Fitting a minibinder to a Desulfovibrio monooxygenase

How can a binder cover greasy side chains while accommodating the charges beside them? This site on the antibiotic biosynthesis monooxygenase from Desulfovibrio mixes nonpolar residues with acids, an arginine and exposed backbone. All structures and outcomes here are computed, and none has been tested experimentally.

Target sequence: MTSHVRVTAVLIALPGKSDAVKAAIETVVPHTRKEEGCIQYDPHRCTTDSNKFLFFEEWVSQDHLDAHLHQPHLLAFREKVSGLLAHAPEVLVWKPL

Starting binder, 88 residues: NLMRRARREFRRLKRRLRREFRRAIRRGASREELEELLRIFRVHFEWLISIYRLDSQREGLEEEFEELERELRREFEALEEELRREAQ

Predicted complex (target, then binder):
Amino acid sequence: MTSHVRVTAVLIALPGKSDAVKAAIETVVPHTRKEEGCIQYDPHRCTTDSNKFLFFEEWVSQDHLDAHLHQPHLLAFREKVSGLLAHAPEVLVWKPL
Amino acid sequence: NLMRRARREFRRLKRRLRREFRRAIRRGASREELEELLRIFRVHFEWLISIYRLDSQREGLEEEFEELERELRREFEALEEELRREAQ
Repeated sequence: MTSHVRVTAVLIALPGKSDAVKAAIETVVPHTRKEEGCIQYDPHRCTTDSNKFLFFEEWVSQDHLDAHLHQPHLLAFREKVSGLLAHAPEVLVWKPL
Repeated sequence: NLMRRARREFRRLKRRLRREFRRAIRRGASREELEELLRIFRVHFEWLISIYRLDSQREGLEEEFEELERELRREFEALEEELRREAQ
């Protein structure tokens, strides 16, 4: 049985950079949502730390997630935000219980 | 093929860092600006590592990737030291 792939990604902006990170997120989201196999791609901003963002993602399969990770719009996103983040994002893959 | 793809992407990252760092030196960038450039590329490096680690876990290639990761870290750190020496 091949289940959907569920991903969380946490990004932490450097002080003073959170609005730039938000703008980059707003740019990448519509391109990602058009990708084959994208079921959910939802960014969030933490209510208690405006520098912290969470992507909640769901993909039809591993192959779709792999394709996503190499899309030009995601590569551009990584290049744009790497200087705005405190460290590399925390990316975790989840299985339903 | 997973390890070959990772090596290719890492080589591209190293070439970009060399190019941008040396360009910054020629433009008279401050020590602080040069260190910030190294930090930016370190974030990108760690992001790349995390992506390929996830791929390797799914393909049952964790041990192979751990060895590659150690090699890539040594190479990246060596490049950082090389570039710092060039800036002195």

The binder's second helix supplies most of the starting interface. Each design is made from and compared with the parent sequence, meaning the best one so far.

What does E9K+R16M+V43K do to binding?

Prediction: The design is predicted to bind more weakly. In the parent's first helix, Glu9 grazes the target and Arg16 forms a salt bridge with target Glu79. Binder Val43 rests against target Ser82 and His87. The variant cannot be placed reliably, leaving the cause open.

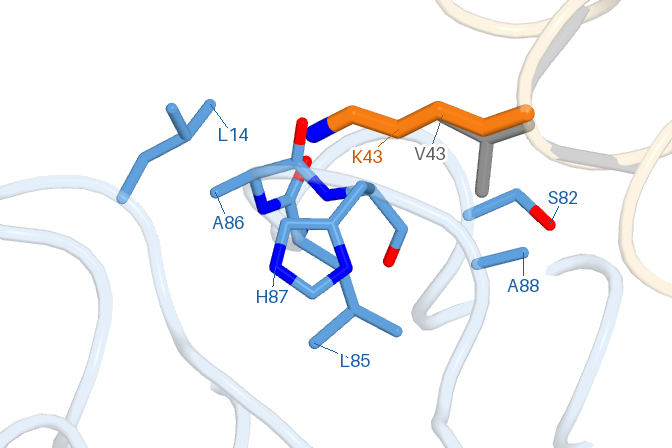
V43K overlaid on the parent's pose, with the old side chain gray, the new one orange and target residues, including Ser82 and His87, blue. Dashes in these pictures mark polar contacts in a single prediction; only those that persist from model to model count as bonds in the text.

What does R39K do on its own?

Prediction: It is expected to hurt. Binder Arg39 hydrogen-bonds to the backbone of target Gly83 and Leu85, whereas the lysine version finds no dependable pose. Both are positive, so charge alone seems insufficient.

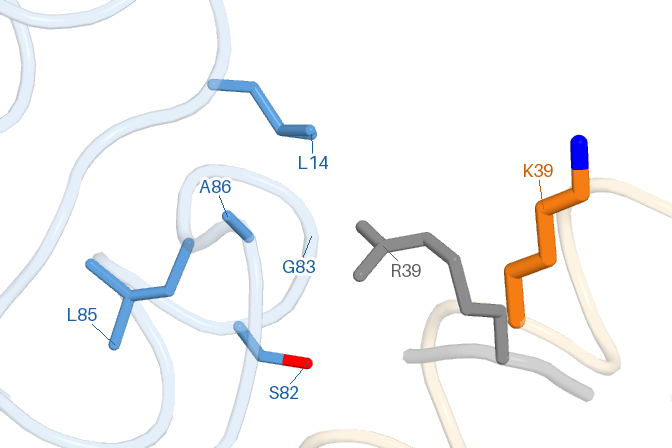
R39K near target Gly83 and Leu85.

How does R16A+V43Y+Y52W fare?

Prediction: Together these mutations are predicted to be harmful. The binder gives up the arginine paired with target Glu79 and enlarges both Val43 and Tyr52, which skims target His70. Crowding is possible, but the new arrangement is uncertain.

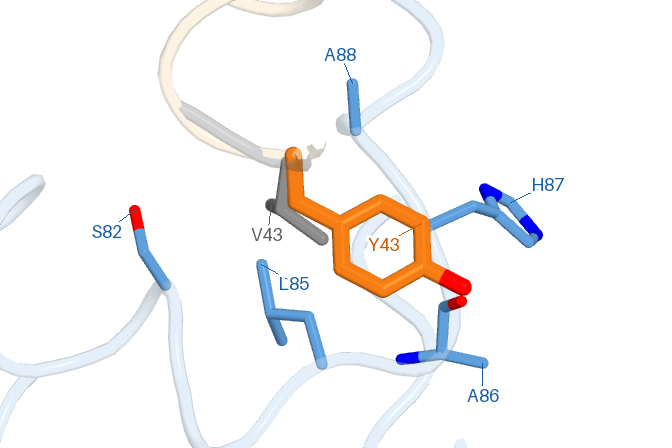
V43Y overlaid on the parent's pose near target Ser82 and His87.

What about E9T+L54H+R58L?

Prediction: Weaker binding is expected. Binder Glu9 and Leu54 only brush the target, the latter at Val91 and Val93, while binder Arg58 leans on target Gln62. No trustworthy complex emerges to show which loss matters.

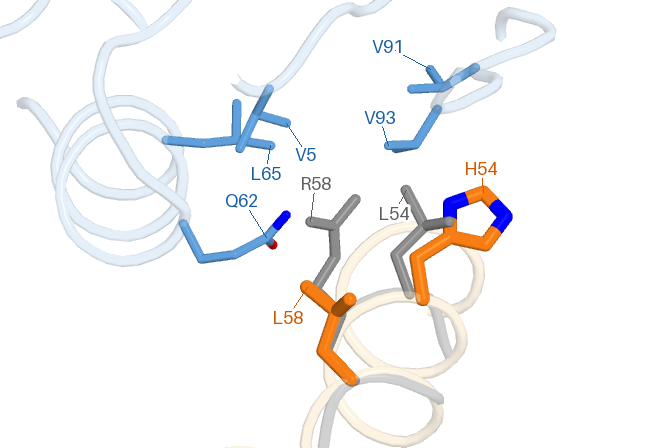
L54H+R58L overlaid on the parent's pose near target Gln62, Val91 and Val93.

Does I40M+V43H+I51Y help or hurt?

Prediction: It is expected to hurt. Binder Ile40 and Val43 originally sit by target Ser82, and binder Ile51 meets target Leu69 and Arg78. The replacements may fit less well, though their contacts are unresolved.

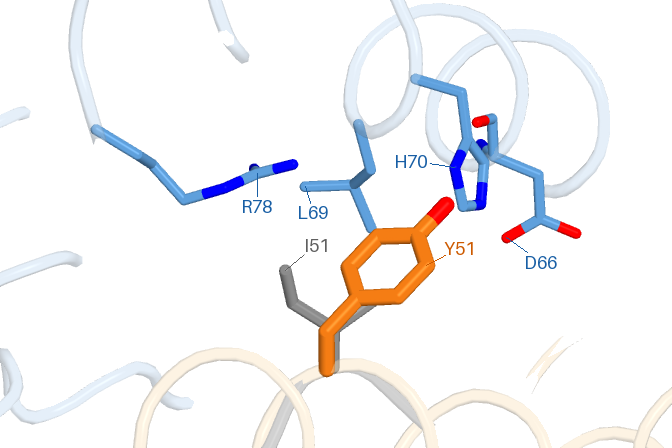
I51Y overlaid on the parent's pose near target Leu69, His70 and Arg78.

What follows from I40K+W47M+Y52F?

Prediction: The combination is predicted to be harmless, but brings no gain and is not kept. Binder Trp47 lies against target Phe77, Arg78, Val81, Leu85 and Pro89; methionine retains Arg78 and Pro89. Binder Lys40 preserves isoleucine's contacts, while Phe52 has no lasting partner. Binder Arg39 loses its backbone bonds, but a new hydrogen bond from binder His44 to target Glu79 may compensate.

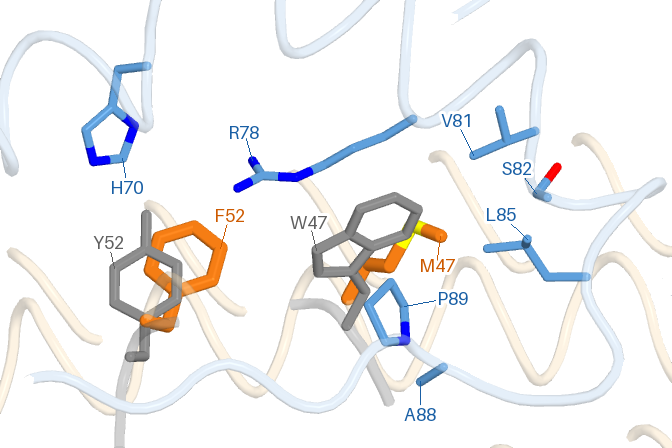
W47M+Y52F near target His70, Arg78 and Pro89.

How does R16Y+R39Y+I40M compare?

Prediction: It is predicted to bind more weakly. Besides changing binder Ile40, it removes the arginines that reach target Glu79 and the nearby backbone. Neutral tyrosines may be poor substitutes, although no reliable pose confirms this.

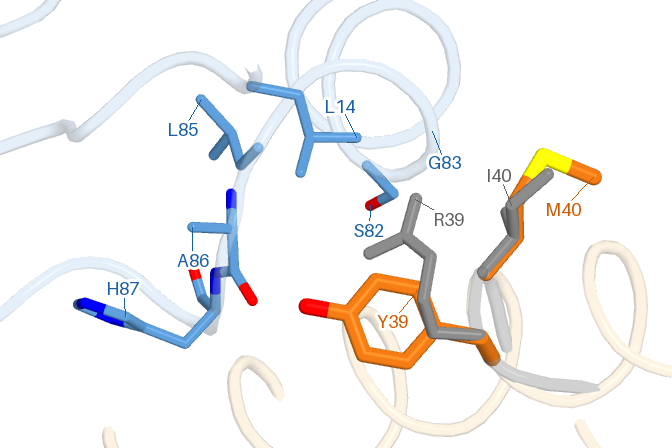
R39Y+I40M overlaid on the parent's pose near target Ser82, Gly83 and Leu85.

What happens with E9Q+R39Y+L54F?

Prediction: The set is predicted to be harmful, and its placement is unclear. Binder Glu9 and Leu54 make only marginal contact, so replacing Arg39 is a plausible cause, given the R39K result.

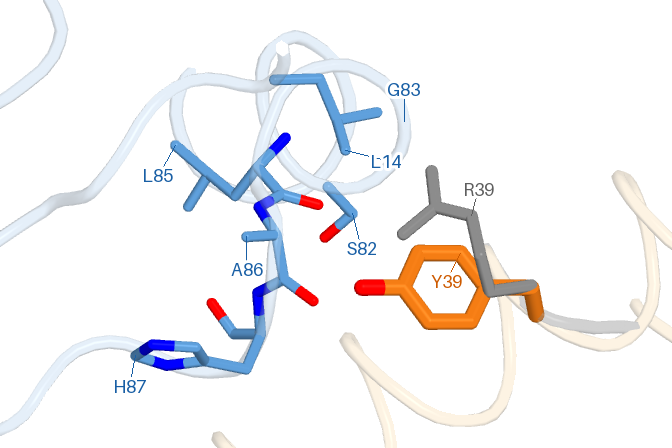
R39Y overlaid on the parent's pose near target Gly83 and Leu85.

And R16A+V43A+Y52I?

Prediction: Together they are expected to hurt. Binder Ala16 cannot form a salt bridge, Ala43 offers less surface to target Ser82 and His87, and binder Ile52 removes a ring near target His70. The resulting contacts are unknown.

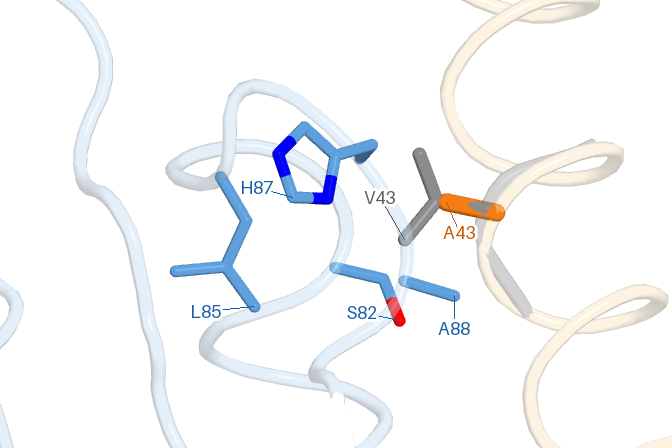
V43A overlaid on the parent's pose near target Ser82 and His87.

Where does R12N+W47Y+R58T lead?

Prediction: Binding is predicted to weaken, with no convincing pose. Binder Arg12 has no regular target partner, so suspicion falls on changing binder Trp47 or shortening the side chain that meets target Gln62.

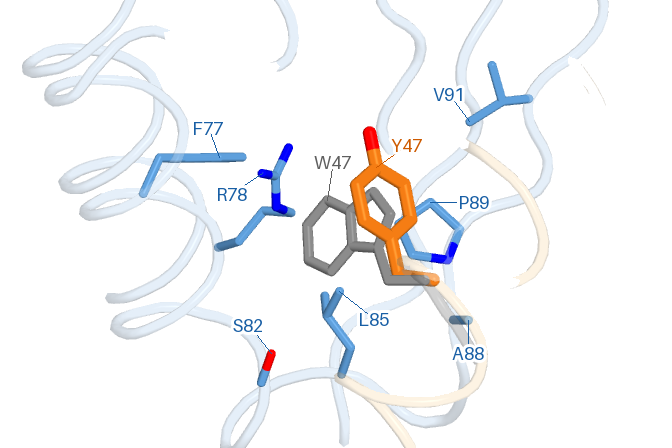
W47Y overlaid on the parent's pose near target Phe77, Arg78 and Pro89.

What is the effect of V43F+D55K+R58K?

Prediction: This design is predicted to bind more tightly and becomes the parent sequence. Binder Phe43 keeps valine's neighbours and also reaches target Val81, Leu85 and Ala88, a nonpolar patch suited to its ring. Binder Asp55 sits near another acid, target Asp66, whereas Lys55 forms a salt bridge with it. Binder Lys58 still touches target Gln62. Better packing and charge matching could each contribute.

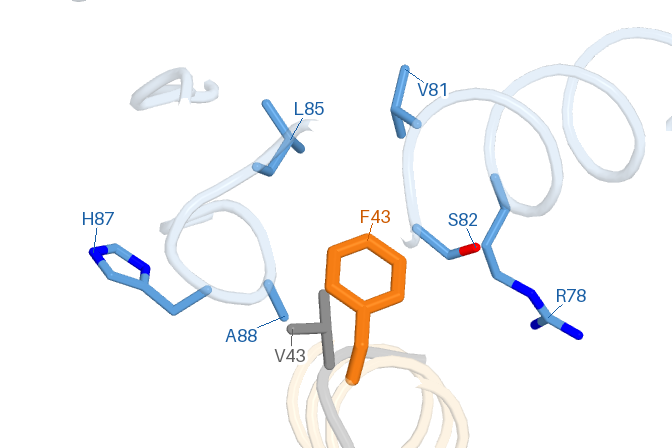
V43F among target Val81, Ser82, Leu85, His87 and Ala88.

How does binding respond to E46F+W47D+K58N?

Prediction: The design is predicted to bind far more weakly, and its position on the target is unresolved. Binder Glu46 merely grazes target Ala88, and binder Lys58 rests on target Gln62. Binder Trp47, however, covers target Phe77, Arg78 and Pro89, a largely nonpolar surface that a short, charged aspartate probably suits poorly. All three mutations may share the blame.

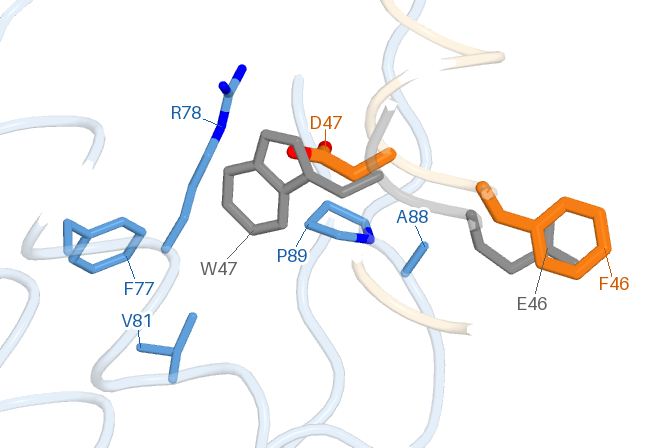
E46F+W47D near target Phe77, Arg78, Ala88 and Pro89.

What comes of K58R alone?

Prediction: The mutation is predicted to be helpful and is carried forward. Binder Arg58 keeps lysine's contact with target Gln62 and adds a hydrogen bond to it, probably thanks to its longer reach and broader polar tip.

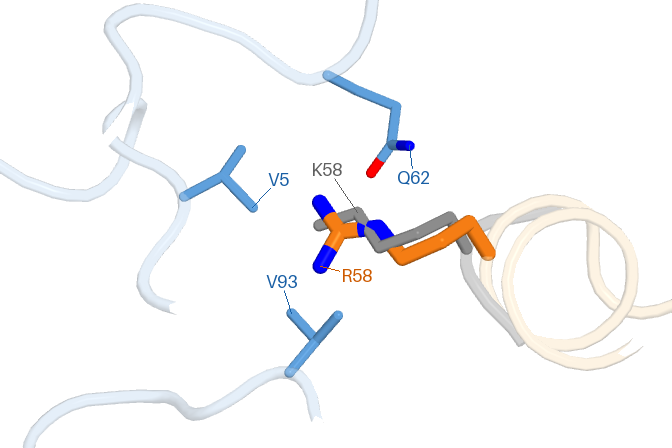
K58R near target Val5, Gln62 and Val93.

How does S50I+S56R+L79F turn out?

Prediction: Tighter binding is expected, and this becomes the parent sequence. Binder Ser50 hardly reaches target Pro89, whereas isoleucine nestles against both Pro89 and Val91. Binder positions 56 and 79 have no consistent target contact before or after, so the added nonpolar packing is a plausible explanation, though it is not isolated. Binder Leu54 also gains contact with target Leu69 and a hydrogen bond from its backbone to target Gln62, while binder Lys55 loses its salt bridge.

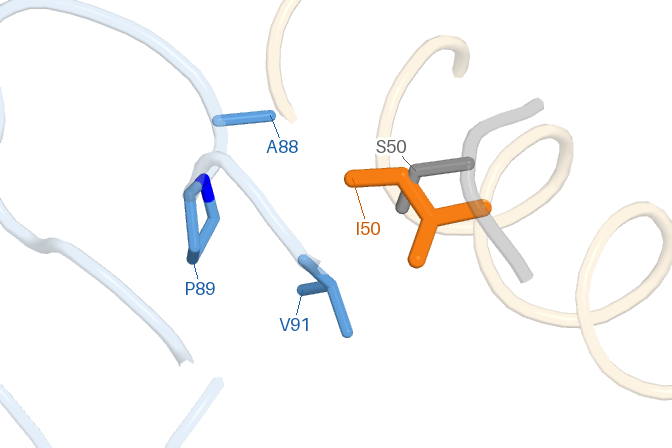
S50I near target Ala88, Pro89 and Val91.

What does E36N+Q57I+R58H do?

Prediction: Predicted binding is about unchanged, so the parent sequence stays. Binder Asn36 loses glutamate's faint contact with target Gly83, and binder Ile57 skims target Val93 as glutamine does. Binder Arg58 by now forms salt bridges with target Asp63 and Asp66; histidine keeps only the contact with target Gln62. The contacts do not explain why that loss is tolerated.

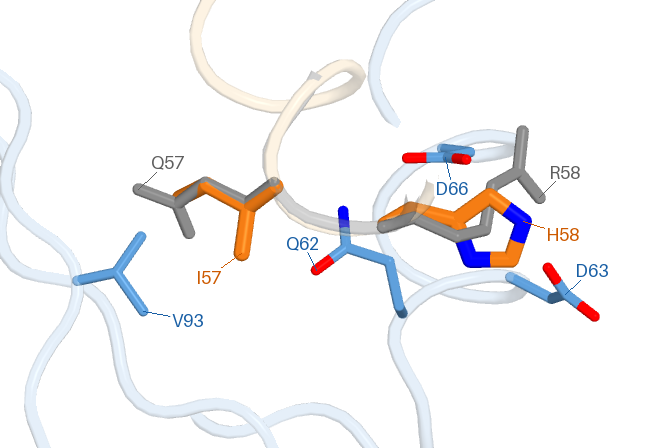
Q57I+R58H near target Gln62, Asp63, Asp66 and Val93.

Does L17M+L48M+F65Y help or hurt?

Prediction: Neither, as the set is predicted to be harmless, and it is not adopted. None of the original side chains engages the target consistently, and among the new ones only binder Met48 brushes it, at Arg78. Binder His44 gains hydrogen bonds to that arginine, perhaps offsetting losses that include the salt bridge from binder Arg16 to target Glu79.

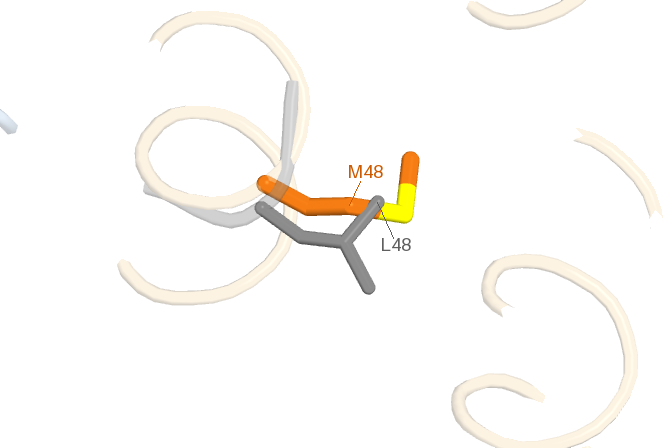
L48M, with no target residue close enough to be drawn.

What is the result of W47E?

Prediction: It is expected to hurt greatly. Binder Trp47 spreads across target Leu74, Phe77, Arg78 and Pro89. Glutamate touches only Arg78 and forms a salt bridge with it, while binder Arg16 loses its bridge to target Glu79. The new charge pair apparently cannot repay the lost nonpolar packing.

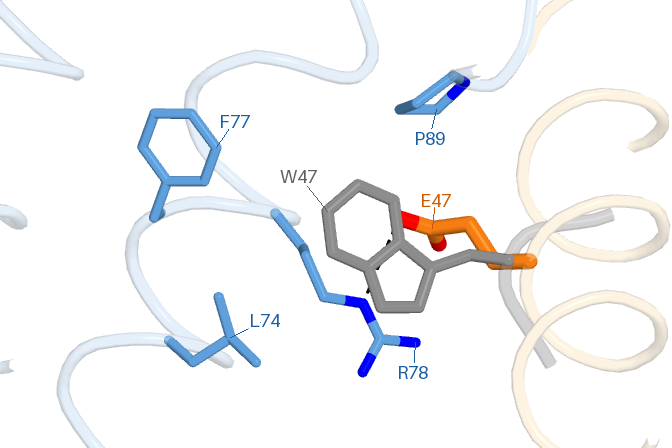
W47E near target Leu74, Phe77, Arg78 and Pro89.

How does R39K+E46K+I51Y fare?

Prediction: Much weaker binding is predicted, with no credible placement. In the parent sequence, binder Arg39 bonds to the backbone of target Leu85, binder Glu46 rests on target Ala88, and binder Ile51 lightly touches target Leu69 and His70. R39K is already predicted to be harmful alone in the starting binder, and the charge reversal or the bulkier ring may add to that.

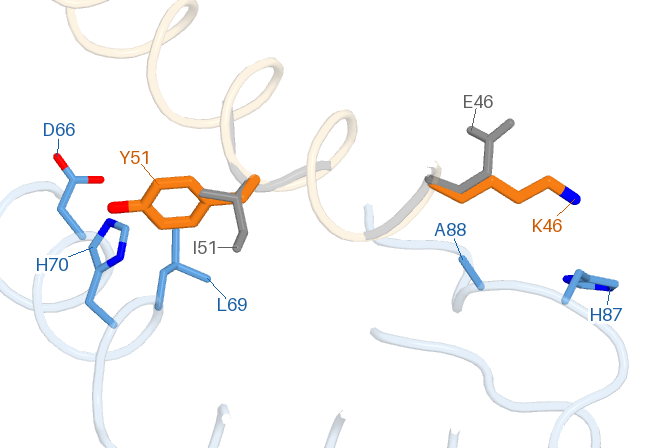
E46K+I51Y overlaid on the parent's pose near target Leu69, His70, His87 and Ala88.

The best design overall carries V43F+S50I+D55K+S56R+L79F. It is predicted to bind far more tightly than the start, with a confidently modelled interface.

Final binder: NLMRRARREFRRLKRRLRREFRRAIRRGASREELEELLRIFRFHFEWLIIIYRLKRQREGLEEEFEELERELRREFEAFEEELRREAQ

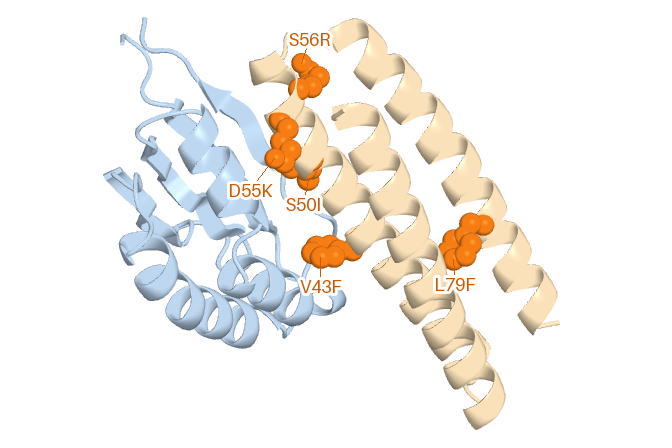
The final complex, with the target pale blue, the binder pale orange and side chains that differ from the start as orange spheres.

The predictions favor a helix with a nonpolar centre and polar edges. In the centre, binder Phe43 covers target Val81, Leu85 and Ala88; binder Trp47 covers target Leu74, Phe77, Arg78 and Pro89; and binder Ile50 and Leu54 extend the packing to target Val91. At one edge, binder Arg39 bonds to exposed target backbone, and binder Arg16 reaches from the first helix to target Glu79. At the other, binder Lys55 meets target His70, while binder Arg58 meets target Gln62, Asp63 and Asp66. Arginine is favored over lysine at position 58, though histidine is tolerated in one combination.

The clearest things to avoid, by these predictions, are an acid at binder position 47, where methionine is tolerated in one combination, and lysine at position 39. Alanine or polar side chains at position 43 and tyrosine at position 51 also look unfavorable, but that evidence comes only from designs with several mutations.